The target is an SseB family protein from Galactobacillus timonensis, possibly a single domain of it. Its binding site combines helical surfaces with neighboring loops and strand residues, and an 84-residue minibinder meets it mainly through one helix and two strands.

Target sequence: MSEKSIVHEQLKEAAAAFLKDGGQVQYRMLQEEVFHLIQQNAPVLINGIPLPKEDQVDPMGVTGPDGLFYAIIFTSLDDLDDSKQDENPSAVYIRDLIKSMFLNQKCGGIAINYVPNQHTPLIAKQTLLKLFDEALREEKAQSNNQQNRKKRADH

Starting binder: MEKKKFGKGYAWIVKREYEAPSLSDFDDEEVDKALEEAFKEAREVAKENGLSESNYSLQVIEDYEKDEKGNEVLIIQVFIFLKQ

The two are predicted to dock like this:
């Protein structure tokens, strides 16, 4: 995966819109763009924290208002640069990131495009699971729709 | 509905809970309306506390928990944060 090629402009726009004037519509648009990334199993950027005992890198995060850790994803290297954090960029497939969250009970979900001095849009872990399950069901429904179109054409 | 203040920059919680036998049993339209009502109420609470729209931002946590009987509980919390 090349970090330089990772650009998720529609997710960036949805996150910015939610920050500017957050409501139900903007929240659902944010979910929809994350849902698209889950459907595609798109790579996302994290800013990594080296682990002492392993050559592993964990995502940096923020503490949500619920007291839980939210792993930060970035929609581009430029957005990571804007975070003003010590940079250790890494790319992870979004489905792998979501799966890893179930192994950590202290993880609350994801945060999108952290910048200093403002809150960061969040999506809770169980909502990510619901979107994950919906993506899998939609893949199955697309296959079923193709089978149903064949059945209708035979009638 | 529950209102609370937290640490730096006030956060007010408008909380709503809903039950269903499974995650797939939540009606998408009803969840959307519940979210819309929660956001609307949070803005009303902000206004009642003297905040203009330029002085705060909203955050939402939409989460799901299982109760003792195995029912899924949708929890919607909208937080009001003072802009810094």
């Amino acid at each position: 995966m090349s970090e330089k090629s990772i650009v998720h402009e529609q997710l960036k726009e949805a996150a910015a819109a939610f920050l500017k004037d957050g409501g139900q519509v903007q929240y659902r648009m944010l979910q929809e763009e994350v849902f698209h990334l889950i459907q595609q199993n798109a790579p996302v950027l994290i800013n990594g924290i080296p682990l002492p005992k392993e050559d592993q890198v964990d995502p940096m995060g923020v503490t949500g208002p619920d007291g839980l850790f939210y792993a930060i994803i970035f929609t581009s290297l430029d957005d990571l640069d804007d975070s003003k954090q010590d940079e250790n960029p890494s790319a992870v497939y979004i489905r792998d990131l979501i799966k890893s969250m179930f192994l950590n009970q202290k993880c609350g979900g994801i945060a999108i495009n952290y910048v200093p001095n403002q809150h960061t849009p969040l999506i809770a872990k169980q909502t990510l699971l619901k979107l994950f399950d919906e993506a899998l069901r939609e893949e199955k429904a697309q296959s079923n729709n193709q089978q149903n179109r064949k059945k209708r054409a035979d009638h | 509905m529950e209102k609370k203040k937290f640490g730096k920059g006030y956060a007010w919680i408008v909380k709503r809970e809903y039950e269903a036998p499974s995650l797939s049993d939540f009606d998408d339209e009803e969840v959307d309306k519940a979210l819309e009502e929660a956001f609307k109420e949070a803005r009303e609470v902000a206004k009642e506390n003297g905040l203009s729209e330029s002085n705060y931002s909203l955050q939402v946590i939409e989460d799901y928990e299982k109760d003792e009987k195995g029912n899924e509980v949708l929890i919607i919390q909208v937080f009001i944060f003072l802009k810094q």

All structures here are computed, and so is every verdict on whether a mutation helps, harms or leaves binding alone; nothing is measured. Each round makes one binder mutation in the best design so far.

## Round 1: Phe81→Leu

Binder Phe81, on strand 4, rests against target Pro65. What happens when leucine replaces the ring?

Result: The variant is predicted to bind about as well, and Phe81 stays. Leu81 touches target His119 instead, and binder Leu82 gains a backbone hydrogen bond to it. Lost packing against target Tyr27 and Gln126 may offset these gains.

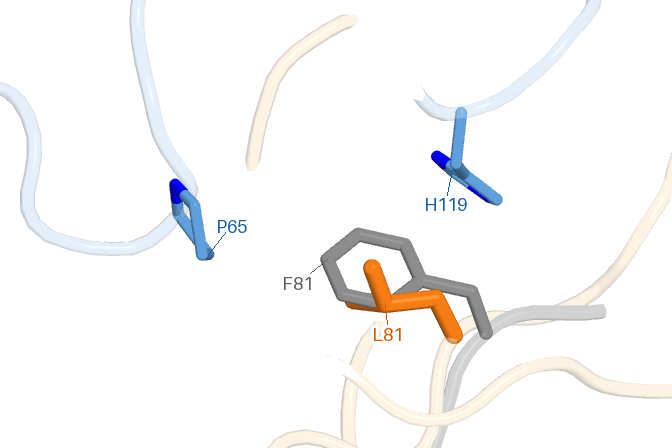
Phe81→Leu, with the old side chain gray, the new one orange, and target Pro65 and His119 blue. Dashes in these pictures mark polar contacts in a single prediction; the description keeps to bonds found in a majority of the models.

## Round 2: Phe6→Gly

Binder Phe6 lies in a loop with no lasting target contact. Does removing its side chain matter?

Result: This design is predicted to bind better, so Gly6 is carried forward. Glycine makes no steady contact either, but binder Ile61 now reaches target Leu122. The benefit is probably indirect, perhaps a shift in how the binder settles.

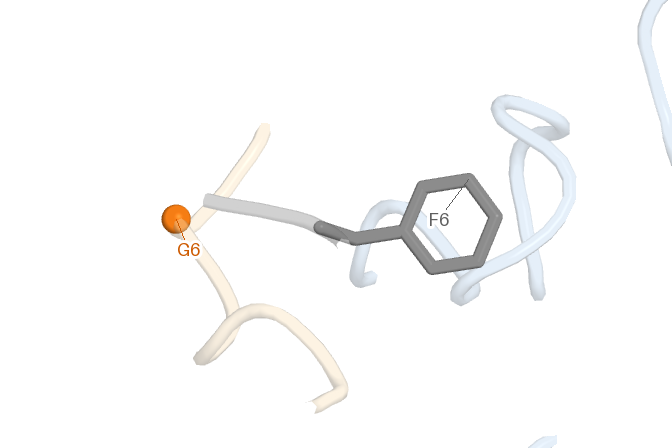
Phe6→Gly, with the old binder overlaid on the new pose and no target residue near enough to draw.

## Round 3: Phe81→Tyr

In the best design so far, binder Phe81 touches target Pro65 and His119. What does adding a hydroxyl to its ring do?

Result: Predicted binding improves, and Tyr81 is kept. It lies against target His119 and leaves Pro65, while binder Leu58 gains a backbone hydrogen bond to His119. A ring with a polar tip may seat this target loop more favorably.

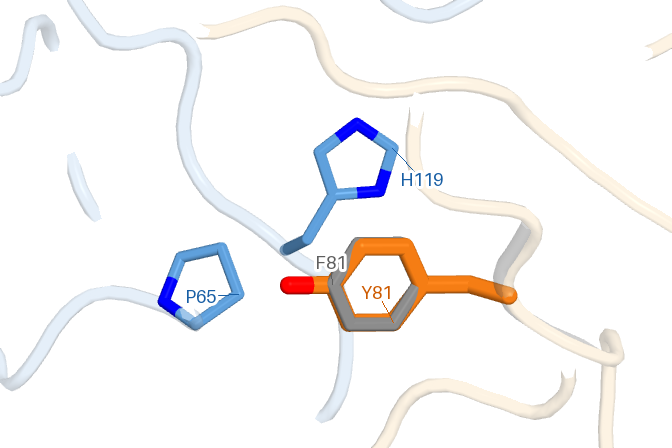
Phe81→Tyr beside target Pro65 and His119.

## Round 4: Tyr10→Met

From a binder loop, Tyr10 leans on target Pro65. How does flexible methionine compare?

Result: The variant is predicted to bind far worse and is dropped. Met10 still touches Pro65, but the binder loses contacts with target Phe18, Gly22 and Tyr27. The rigid ring may help position the wider interface.

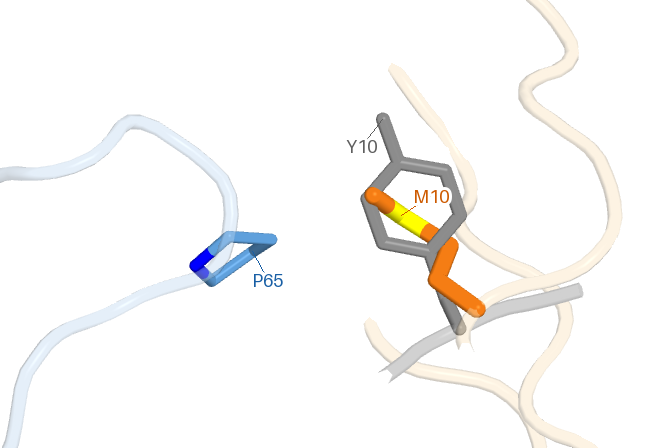
Tyr10→Met next to target Pro65.

## Round 5: Glu2→Val

Binder Glu2, on strand 1, has no stable contact with the target. What follows from substituting valine, a residue common in strands?

Result: Predicted binding is essentially unchanged, and Glu2 remains. No contact appears or disappears, as fits a position outside the interface.

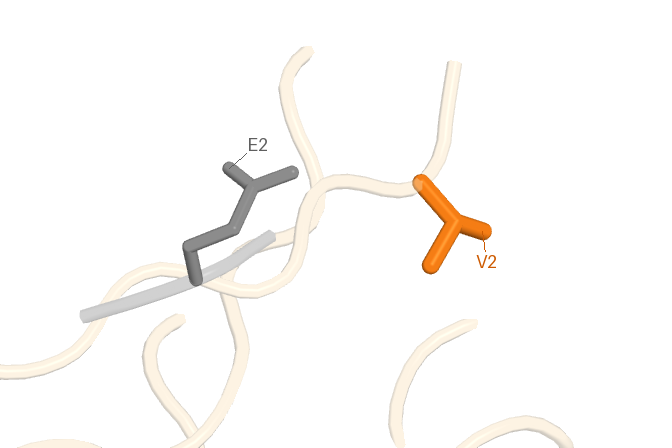
Glu2→Val, with the old binder superimposed on the new pose and no target residue close enough to show.

## Round 6: Leu58→Gln

On strand 3, binder Leu58 hydrogen-bonds to target His119 through its backbone. Does the side chain's polarity matter?

Result: With glutamine the design is predicted to bind worse, so Leu58 stays. The backbone bond survives, but the binder helix loses packing against target Gly22 and Gln24, and binder Glu62 loses its salt bridge to target Arg28. Leucine may support the binder's own packing between strand and helix.

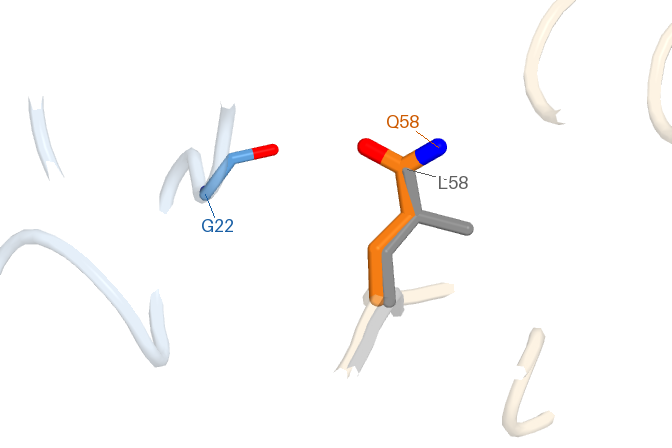
Leu58→Gln, shown with target Gly22.

## Round 7: Tyr10→Thr

Threonine offers a hydroxyl on a much shorter side chain. How does it fare where binder Tyr10 meets target Pro65?

Result: Much worse binding is predicted, and Tyr10 is retained. Thr10 has no persistent target contact, and binder Phe39 parts from target Gly22. Together with methionine, this suggests that neither a hydroxyl nor nonpolar contact alone replaces the ring.

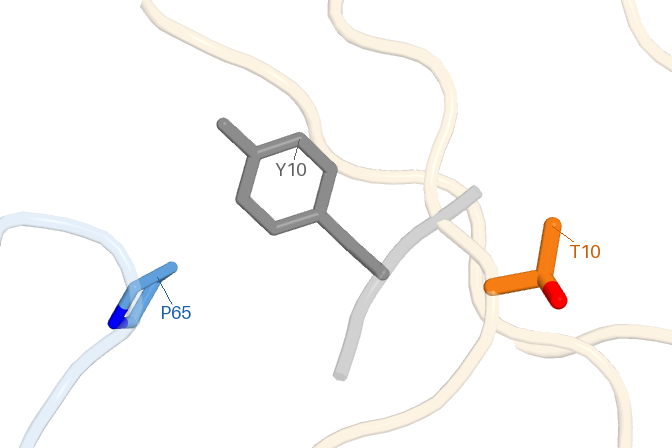
Tyr10→Thr, shown with target Pro65.

## Round 8: Phe79→Asn

Binder Phe79, on strand 4, also sits against target Pro65. What is the effect of a small polar amide here?

Result: The mutant is predicted to bind far worse and is set aside. Asn79 still touches Pro65, and binder Asp63 gains contact with target Ala124, so the contacts alone do not explain the drop. Phenylalanine probably offers proline a better nonpolar surface and may also support the binder's fold.

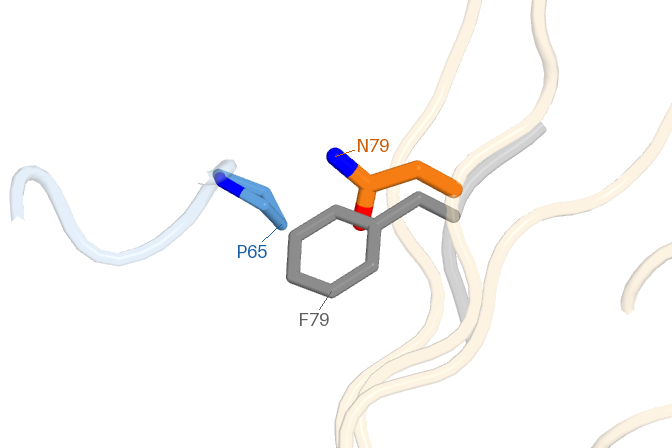
Phe79→Asn beside target Pro65.

## Round 9: Tyr81→Glu

The ring of binder Tyr81 lies against target His119. How does an acidic side chain do as the histidine's partner?

Result: Glutamate is predicted to make binding worse, so Tyr81 stays. Glu81 touches and hydrogen-bonds to His119, but binder Ser57 loses its own bond to that residue. Trading hydrogen bonds may not repay the loss of the ring and the cost of shielding a charge from water.

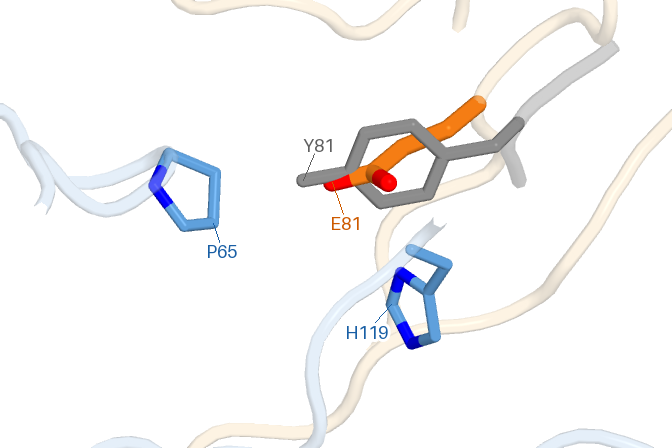
Tyr81→Glu with target Pro65 and His119.

## Round 10: Arg43→Gln

Arg43, on the binder helix, only grazes target Gly22 and Gly23 at this stage. What if it becomes shorter and neutral?

Result: This variant is predicted to bind worse and is not kept. Gln43 makes no steady contact, binder Leu35 and Glu36 leave target Gln24, and binder Leu58 loses its bond to target His119. Arginine's reach may help align the helix despite its light touch.

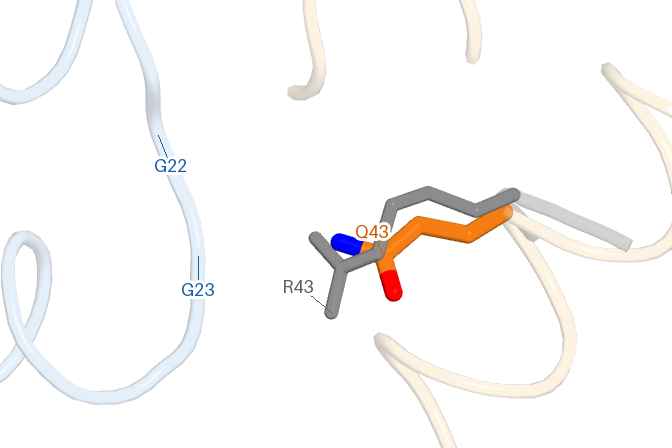
Arg43→Gln near target Gly22 and Gly23.

## Round 11: Ser57→Asn

Binder Ser57, on strand 3, hydrogen-bonds to target His119. What does a larger polar group do there?

Result: Predicted binding worsens, and Ser57 remains. Asn57 touches His119 without the hydrogen bond, suggesting that the short hydroxyl suits the spacing better.

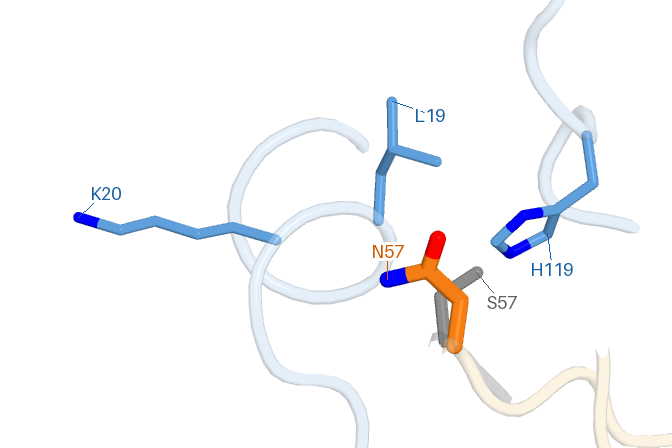
Ser57→Asn with target Leu19, Lys20 and His119.

## Round 12: Tyr64→Trp

Binder Tyr64, on strand 3, lies against target Gln126 and Lys130 and hydrogen-bonds to the lysine. How does a bigger ring fare?

Result: The design is predicted to bind worse, so tyrosine stays. Trp64 keeps only the Gln126 contact, and binder Glu62 loses its salt bridge to target Arg28 and its backbone bond to target Thr127, though another hydrogen bond to Thr127 forms. The bulkier ring may displace this stretch of strand.

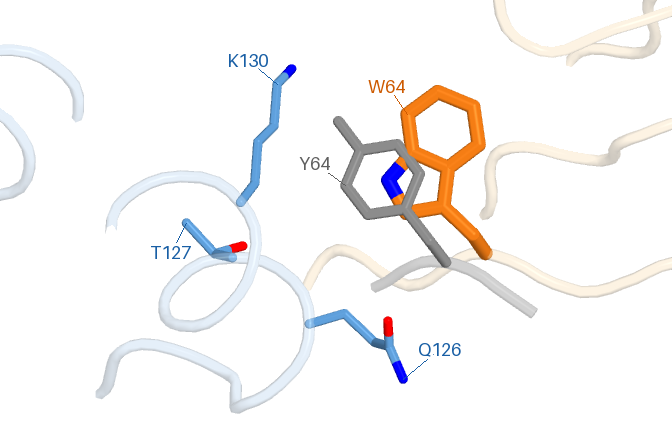
Tyr64→Trp beside target Gln126, Thr127 and Lys130.

## Round 13: Glu62→Arg

Binder Glu62, on strand 3, touches target Tyr27 and hydrogen-bonds to both Tyr27 and Gln31. It also forms a salt bridge with target Arg28 and a backbone bond to target Thr127. What does reversing its charge do?

Result: Far worse binding is predicted, and the mutation is discarded. No reliable bound arrangement emerges, so new contacts cannot be assigned. A long positive side chain plausibly crowds the site and repels Arg28.

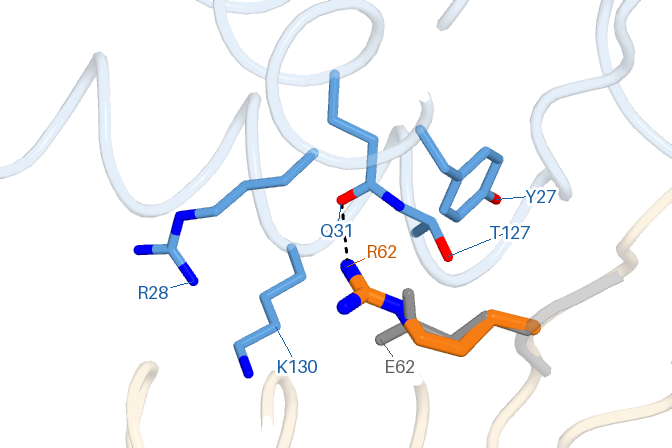
Glu62→Arg with target Tyr27, Arg28, Gln31, Thr127 and Lys130.

## Round 14: Glu62→Gln

Glutamine has nearly the shape of glutamate but no charge. How does it fare at binder position 62, among target Tyr27, Arg28, Gln31 and Thr127?

Result: This version is predicted to bind better and becomes the best design so far. Gln62 keeps the hydrogen bonds and packing, giving up only the salt bridge. Target Arg28 now pairs with binder Asp28 and touches binder Val31, while the backbone of binder Phe26 bonds to target Lys130. A neutral amide is probably cheaper to bury, with acids on the binder helix satisfying the arginine.

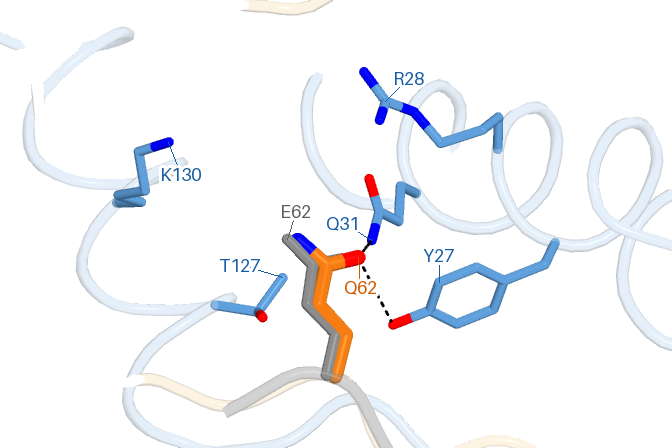
Glu62→Gln among target Tyr27, Arg28, Gln31, Thr127 and Lys130.

## Round 15: Gln62→His

Binder Gln62 hydrogen-bonds to target Tyr27, Gln31 and, through its backbone, Thr127. What changes with a polar ring?

Result: The two designs are predicted to bind about equally, and Gln62 stays. His62 reproduces its contacts, with some gains and losses elsewhere. Histidine can also donate and accept hydrogen bonds while neutral, which may explain the tie.

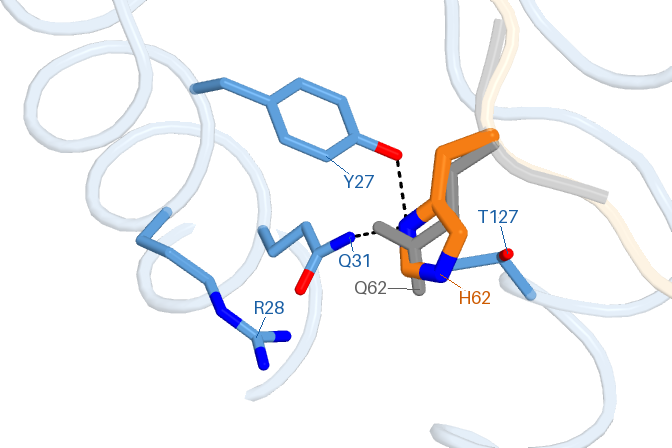
Gln62→His with target Tyr27, Arg28, Gln31 and Thr127.

## Round 16: Glu36→Tyr

Glu36, on the binder helix, touches target Gln24. Does an aromatic side chain make a difference?

Result: Predicted binding holds level, and Glu36 is retained. Tyr36 makes the same contact and adds none, so this position appears tolerant.

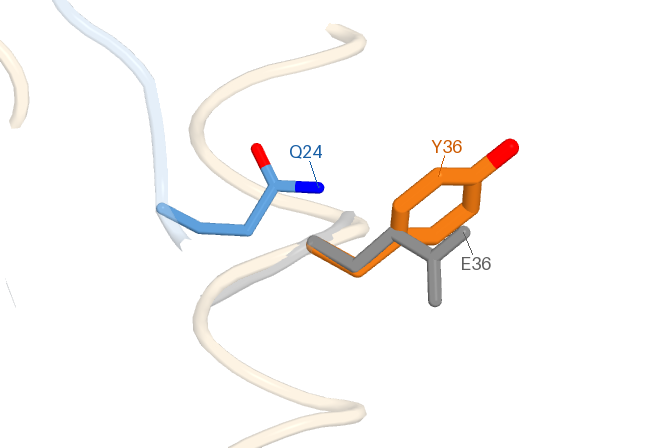
Glu36→Tyr next to target Gln24.

## Round 17: Gln59→Trp

Binder Gln59, on strand 3, touches target His119 and Leu122 and hydrogen-bonds to the backbone of target Thr120. What does tryptophan's larger surface bring?

Result: The mutant is predicted to bind worse and is dropped. Trp59 keeps those contacts and adds packing against target Pro65 and Thr120. However, binder Ser57 and Leu58 lose their hydrogen bonds to target His119, as does binder Gln62 to target Tyr27. The bulk seems to disturb its neighbors.

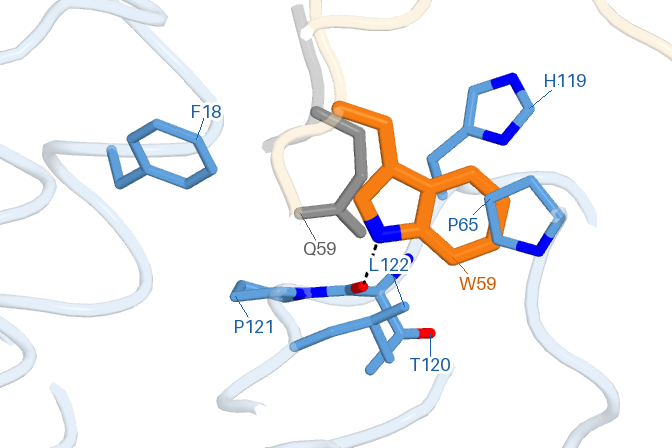
Gln59→Trp with target Phe18, Pro65, His119, Thr120, Pro121 and Leu122.

## Round 18: Val60→Ala

Binder Val60, on strand 3, nestles against target Phe18 and Tyr27. What happens when it is trimmed to alanine?

Result: About the same binding is predicted, so Val60 stays. Ala60 touches only Tyr27, while binder Phe39 gains contact with that tyrosine and binder Tyr64 with target Thr127. These adjustments may compensate for the smaller side chain.

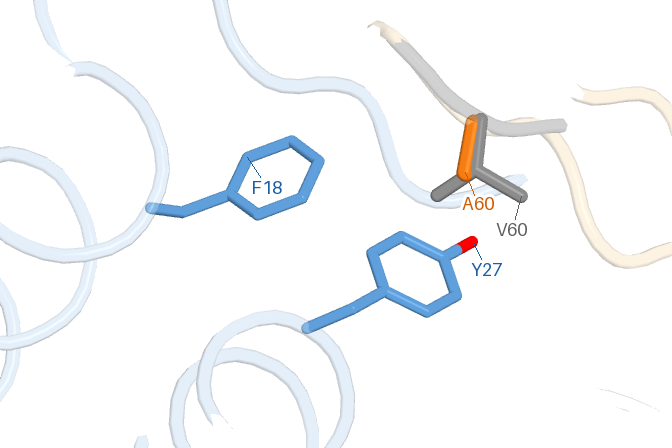
Val60→Ala beside target Phe18 and Tyr27.

## Round 19: Tyr64→Asp

Binder Tyr64 now rests against target Gln126 and Lys130 without a hydrogen bond. How does a negative charge beside the lysine compare?

Result: The variant is predicted to bind far worse, and Tyr64 remains. Binder Asp64 and Glu72 form salt bridges with Lys130, but the ring's packing is gone, along with hydrogen bonds from binder Phe26 to target Lys130 and binder Gln62 to target Tyr27. Charge pairing apparently cannot replace tyrosine's fit.

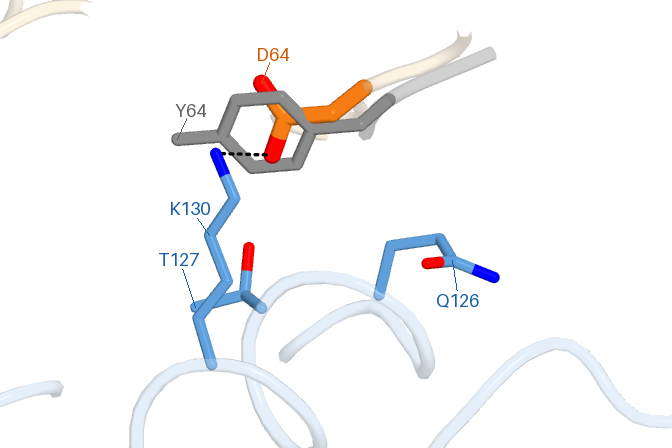
Tyr64→Asp with target Gln126, Thr127 and Lys130.

## The final design

The best design overall carries Phe6→Gly, Phe81→Tyr and Glu62→Gln. It is predicted to bind far better than the start, with a confidently modelled interface.

Final binder: MEKKKGGKGYAWIVKREYEAPSLSDFDDEEVDKALEEAFKEAREVAKENGLSESNYSLQVIQDYEKDEKGNEVLIIQVFIYLKQ

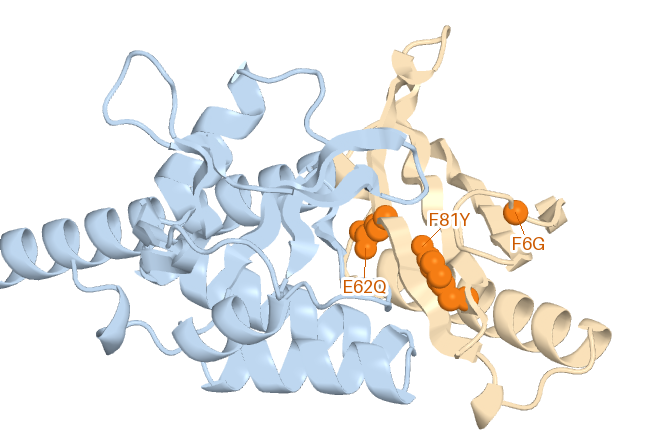
The final complex, with the target pale blue, the binder pale orange and side chains that differ from the start as orange spheres.

## What this target wants

The predictions favor an interface centered on binder strand 3. At one end, short Ser57, the Leu58 backbone and Gln59 hydrogen-bond to the target loop at His119 and Thr120. Binder Val60 and Ile61 supply nonpolar packing, though alanine is tolerated at 60. Position 62 does best with a neutral hydrogen-bonding side chain, glutamine or histidine, facing target Tyr27 and Gln31.

Around that strand, the predictions favor aromatic binder residues: Tyr10 and Phe79 against target Pro65, Tyr81 against target His119, and Tyr64 against target Gln126 and Lys130. The binder helix contributes Phe39 against target Phe18, a long Arg43 reaching the backbone of target Gly22, and Asp28 and Asp32 pairing with target Arg28. Away from the interface, glycine is preferred to phenylalanine at binder position 6.

The predictions disfavor removing the binder's rings at 10, 64 or 79, placing arginine at 62, an acid at 64 or 81, or tryptophan at 59 or 64, and substituting amides at 43, 57 or 58. A new salt bridge or extra packing is not expected to help when it displaces the hydrogen bonds around it.